Biochemist: The target is a PaaI family thioesterase from Halobacteriales, with this sequence: MPASEELERELQEHGLFHWLDLDIVTVEPGRAVFDLPFDEKFANVSSGTVHGGITATVIDTASGFALRSTFEDPARAALTTTDLNVRYVRPARGDLRVSAEVVRAGSSMGVTECEVTTAHEGEASDASRSSSDERSESDGGERKVVATGGTTYRLFKDGGADGTDGGADGADTDAAADED
The starting binder, a 72-residue minibinder and our first template, is: SLEAMLAFRKEFRALLRQMKKTKDPERVEELYREIQALLEREKARGNLTEKIYEAYAKRARQLAKVLKARLQ
Every structure and effect we discuss comes from a structure prediction model and its scoring of the interface; none has been confirmed by experiment. The first candidate carries Ala55→Thr, in the binder's third helix. If that mutation were made, would you call the result a stronger or weaker binder?

Structural biologist: Weaker, by prediction. In the template, the binder's Ala55 rests against the target's His18. With threonine there, the model no longer settles on a reliable placement of the binder. Threonine is bulkier close to the helix backbone, so it may fit poorly against the target, though that is an inference. The template stays as it is.

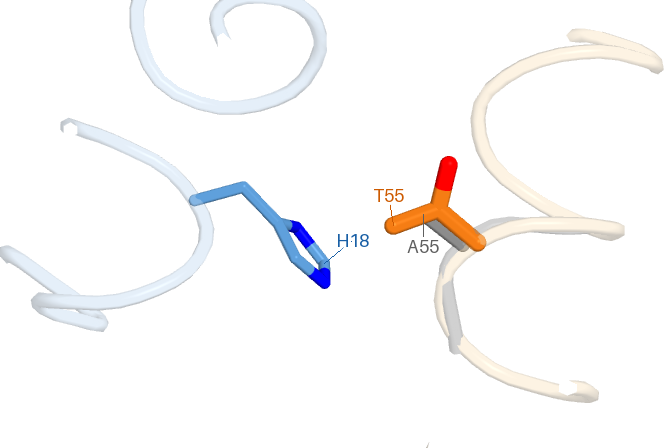
Ala55→Thr modelled on the template's pose, with the old side chain gray, the new one orange and the target's His18 blue. Throughout, dashed lines are the polar contacts of just the one model drawn; some don't hold up in repeat predictions, and the text doesn't count them.

Biochemist: Next is Tyr56→Val, one residue along the same helix. Predict the consequence for target engagement.

Structural biologist: Probably much weaker engagement. Tyr56 hydrogen-bonds to the target's Gln12 and lies against its His18. Valine has neither a hydroxyl nor an aromatic ring, so it can't replace either contact in kind. That loss probably explains the large predicted drop, and no trustworthy pose emerges. Tyr56 remains.

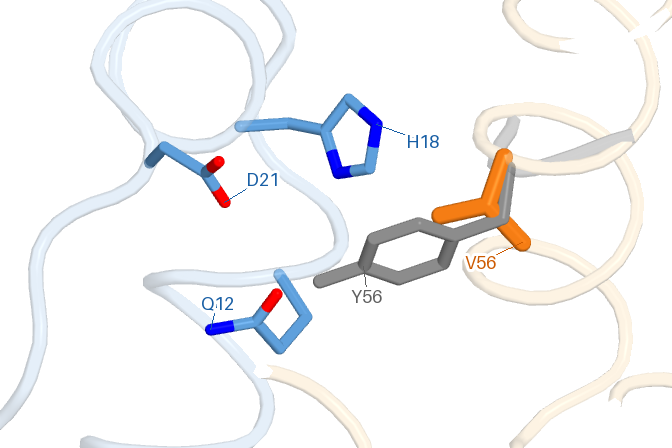
Tyr56→Val modelled on the template's pose, with the target's Gln12, His18 and Asp21.

Biochemist: Ile52→His is also in helix 3. I'm curious whether it leaves the target bound more firmly than the template does.

Structural biologist: No, far less firmly, according to the model. Ile52 sits against the target's Gln12 and Glu13. Histidine puts a flat, polar ring where a slim aliphatic chain had been, and the predicted arrangement becomes unreliable. A poor fit of that ring is a reasonable guess, but without a dependable pose it can't be checked. Isoleucine stays.

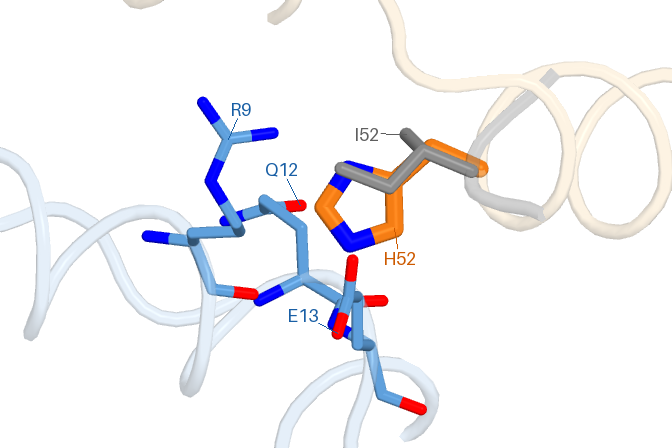
Ile52→His modelled on the template's pose, with the target's Arg9, Gln12 and Glu13.

Biochemist: Over to the first helix, and Arg9→Glu. Is the interaction with the target likely to be reinforced?

Structural biologist: No, it is likely to be badly undermined. The binder's Arg9 forms salt bridges with the target's Asp21 and Asp23, its side chain hydrogen-bonds to the backbone of Asp21 and Leu22, and it also touches Gln12. Glutamate reverses the charge, so attraction to those aspartates should become repulsion. The model finds no convincing pose, and the template keeps Arg9.

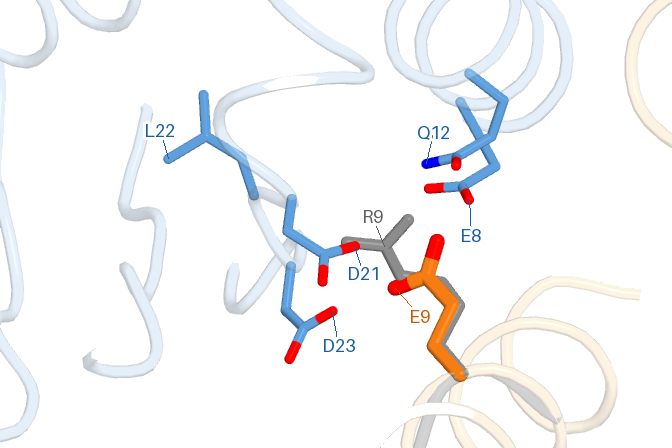
Arg9→Glu modelled on the template's pose, with the target's Glu8, Gln12, Asp21, Leu22 and Asp23.

Biochemist: One helical turn on is Arg13→Glu. Would you call the result a stronger or weaker binder?

Structural biologist: Much weaker, as predicted. Arg13 also forms salt bridges with the target's Asp21 and Asp23, and it lies against Asp21 and Pro37. A glutamate here would put negative charge beside negative charge, the likeliest reason for the collapse in confidence. Arg13 stays.

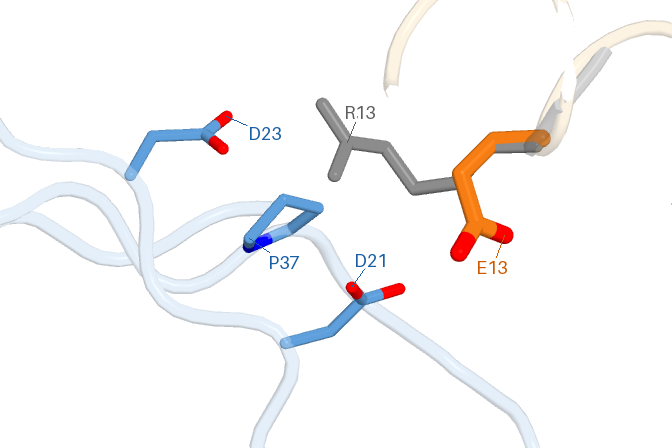
Arg13→Glu modelled on the template's pose, with the target's Asp21, Asp23 and Pro37.

Biochemist: Thr49→His falls in the loop before helix 3. What is the consequence for target engagement?

Structural biologist: Probably weaker engagement. Thr49 makes only glancing contact with the target's Arg9 and Glu13, so there is little to lose. Histidine is much larger, however, and may crowd this close approach. That is tentative, since the variant has no reliable pose to inspect. The threonine is retained.

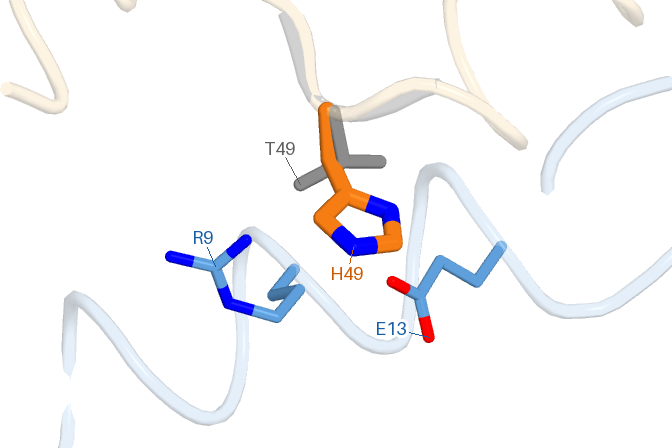
Thr49→His modelled on the template's pose, with the target's Arg9 and Glu13.

Biochemist: This candidate has two mutations: Leu2→Ile near the start of helix 1 and Arg59→Glu in helix 3. Does the pair leave the target bound more firmly than the template does?

Structural biologist: No, less firmly, by prediction. Leu2 rests against the target's Glu8. Arg59 lies on His18 and forms a salt bridge with Asp21, though it also sits near Lys41, a like charge. Glutamate at 59 would face Asp21 with the wrong charge, which may contribute. Because the two changes were made together, the drop can't be assigned to either. Neither is kept.

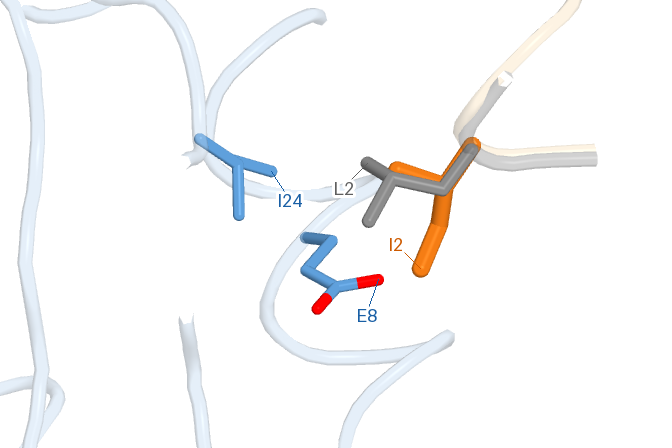
The candidate with Leu2→Ile and Arg59→Glu, viewed at residue 2 with the target's Glu8 and Ile24.

Biochemist: Another pair: Arg13→Glu again, now with Tyr56→Phe. Is the interaction likely to be reinforced?

Structural biologist: No, it is likely to be severely undermined. Arg13→Glu alone already produced a large predicted loss, so it is enough to account for this one. Phenylalanine keeps the aromatic ring of Tyr56 but lacks the hydroxyl that bonds to the target's Gln12. Its own effect stays hidden here. The template is unchanged.

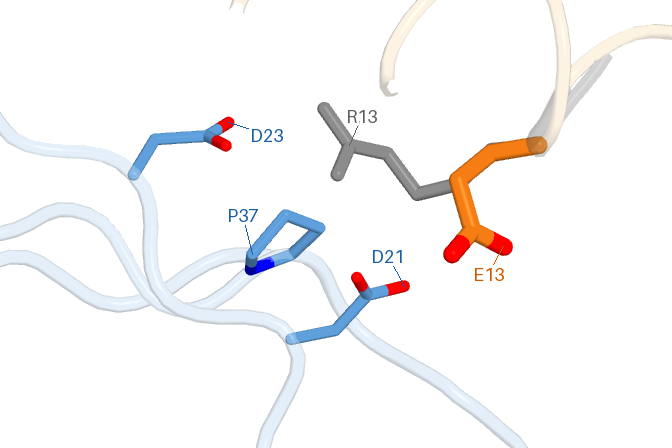
The candidate with Arg13→Glu and Tyr56→Phe, modelled on the template's pose and viewed at residue 13 with the target's Asp21, Asp23 and Pro37.

Biochemist: Leu6→Lys is back in helix 1. Would the result be a stronger or weaker binder?

Structural biologist: Neither; it is predicted to be comparable to before. Leu6 lies against the target's Asp23. Lysine gives up that packing, but its side chain gains a hydrogen bond to the backbone of Ile24. The two may roughly cancel. With no clear gain, leucine stays in the template.

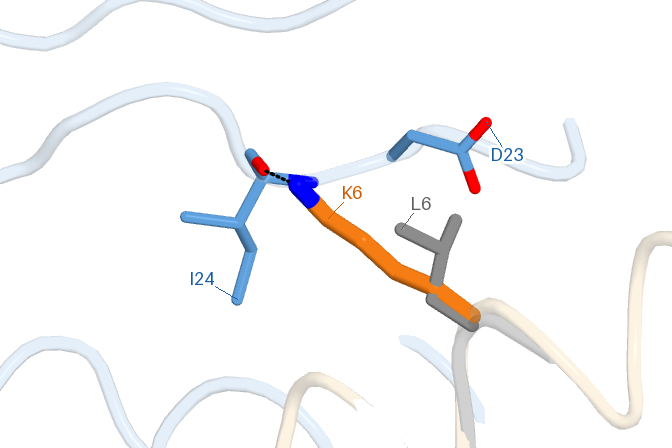
Leu6→Lys, with the target's Asp23 and Ile24.

Biochemist: Now Arg9→Lys, which keeps the positive charge. Predict the consequence for target engagement.

Structural biologist: Probably stronger engagement. Arg9 paired with the target's Asp21 and Asp23. Lys9 keeps the salt bridge to Asp23, gains one to Glu8, and still hydrogen-bonds through its side chain to the backbone of Leu22. It gives up the contacts with Gln12 and Asp21. A slimmer positive side chain may suit this acidic patch better, while the failure of glutamate here fits the need for positive charge. Lys9 joins the template.

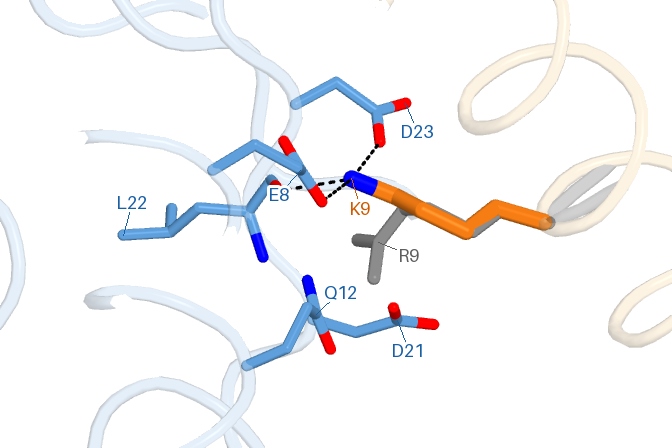
Arg9→Lys, with the target's Glu8, Gln12, Asp21, Leu22 and Asp23.

Biochemist: With Lys9 in place, consider Met5→Val in the same helix. Does it leave the target bound more firmly than the template does?

Structural biologist: Yes, more firmly, by prediction. In the current template, Met5 touches the target's Glu8 and Gln12. Val5 keeps only the Glu8 contact, while the binder's Leu2 newly reaches Ser4. The shorter side chain may let the helix settle differently, but these contacts alone don't really explain the gain. Val5 is carried forward.

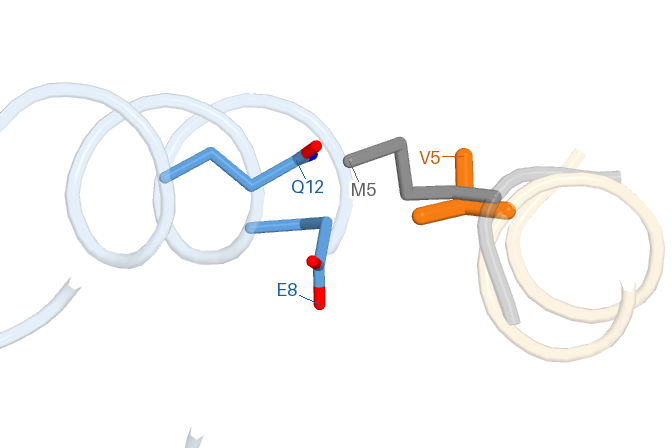
Met5→Val, with the old binder laid onto the new pose and the target's Glu8 and Gln12 shown.

Biochemist: The next candidate combines Ile52→Gly and Ala55→Asn, both in helix 3. Is the interaction likely to be reinforced?

Structural biologist: Yes, likely reinforced. Ile52 had rested on the target's Arg9, Gln12 and Glu13; Gly52 only grazes the last two. Asn55 still lies against His18, and its side chain now hydrogen-bonds to the backbone of Gln12 and Glu13. In the nearby loop, the backbones of Asn47 and Thr49 each gain a hydrogen bond to Gln12, and Thr49 settles against Arg9.

There are losses too: Leu2's contact with Glu8, Lys9's salt bridge with Asp23, and Tyr56's hydrogen bond to Gln12. New polar contacts probably outweigh them, but the two mutations were never separated, so the credit stays shared. Both enter the template.

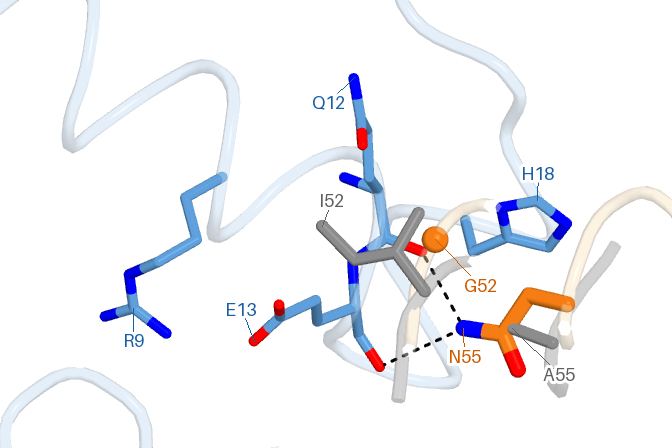
Ile52→Gly and Ala55→Asn, with the target's Arg9, Gln12, Glu13 and His18.

Biochemist: Lys43→Leu is in helix 2. Would that make a stronger or weaker binder?

Structural biologist: Neither; it is predicted to be comparable to before. Neither Lys43 nor Leu43 makes a lasting contact with the target, which fits the flat result. Lys43 stays.

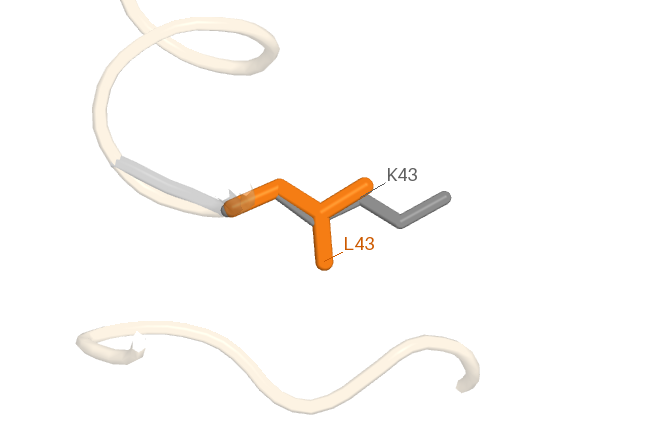
Lys43→Leu, with the old binder laid onto the new pose and no target residue near enough to be drawn.

Biochemist: Arg59→Ser returns to helix 3, this time on its own. What is the consequence for target engagement?

Structural biologist: Probably no change in engagement. Arg59 lies on the target's His18 and pairs with Asp21, but sits uncomfortably near Lys41. Ser59 loses the salt bridge yet hydrogen-bonds to His18, and the backbone of the binder's Asn55 gains a hydrogen bond to His18 as well. Those gains may offset the loss. Arg59 remains.

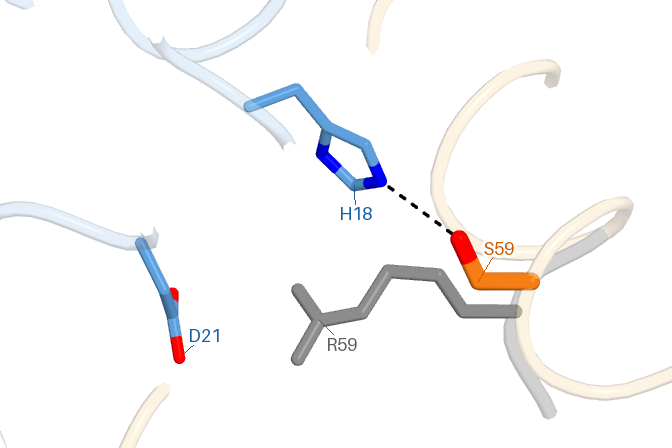
Arg59→Ser, with the target's His18 and Asp21.

Biochemist: Lys51→Val is at the beginning of helix 3. Does it leave the target bound more firmly than the template does?

Structural biologist: No, just as firmly, by prediction. Lysine and valine both rest against the target's Glu13. Lys51 forms no salt bridge there, so losing its charge may cost little. The template keeps lysine.

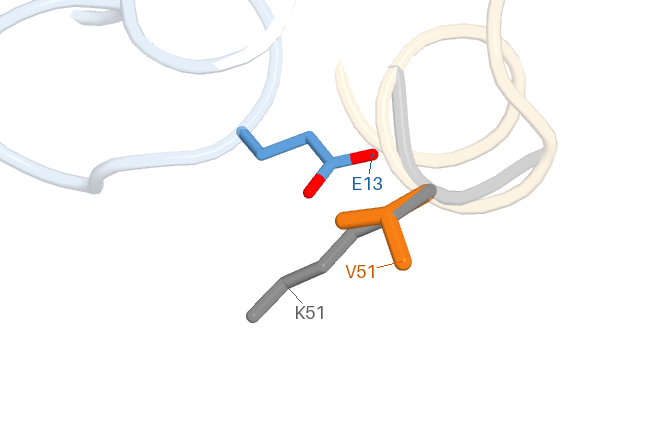
Lys51→Val, with the target's Glu13.

Biochemist: And Lys10→Arg, in helix 1: is the interaction likely to be reinforced?

Structural biologist: No, it is likely left as is. Neither side chain holds a steady contact with the target, and the positive charge is the same, so a flat prediction is unsurprising. Lys10 stays.

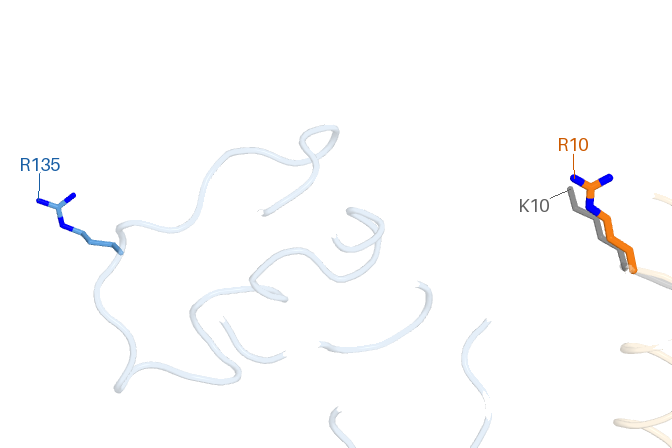
Lys10→Arg, with the target's Arg135.

Biochemist: So which design is the overall best, and how does it compare with the start?

Structural biologist: It is the template as it now stands, carrying Met5→Val, Arg9→Lys, Ile52→Gly and Ala55→Asn. It is predicted to bind far better than the starting design, with a confidently modelled interface. Final sequence: SLEAVLAFKKEFRALLRQMKKTKDPERVEELYREIQALLEREKARGNLTEKGYENYAKRARQLAKVLKARLQ

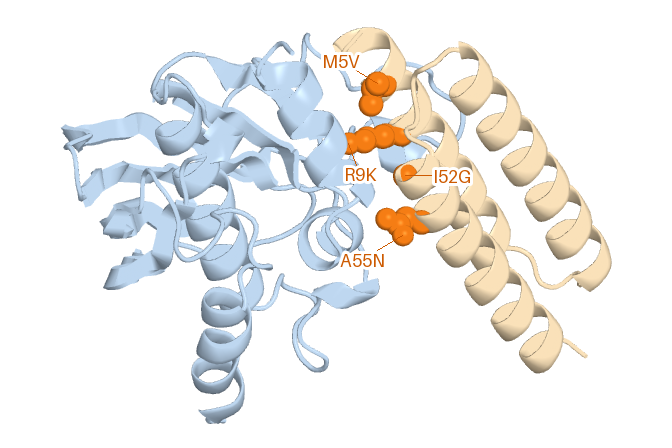
The whole final complex, with the target pale blue, the binder pale orange and the side chains that differ from the start shown as orange spheres.

Biochemist: What does this target want from a binder, then?

Structural biologist: The predictions favor positive charge on helix 1, facing the target's acidic Glu8, Asp21 and Asp23. Lysine is preferred at 9 and arginine is worth keeping at 13; glutamate at either is predicted to be very damaging. Lys20 adds a salt bridge to Asp39, though no change was tried there. Beside these, small or medium aliphatic side chains suit positions 2 and 5, with valine favored over methionine at 5. Position 6 tolerates leucine or lysine.

On helix 3, keep Tyr56 against His18: valine is predicted to be far worse, and phenylalanine was never tested alone. Glycine at 52 with asparagine at 55 is favored as a pair, whereas histidine at 52 and threonine at 55 each looked unfavorable in the starting design. Keep Thr49 in the loop, where its backbone reaches Gln12, and avoid a bulky histidine there.

Position 59 accepts arginine or serine; glutamate there is doubtful, having been seen only alongside another change. Position 51 accepts lysine or valine. Changes at 10 and 43, away from steady contact, are predicted to gain little.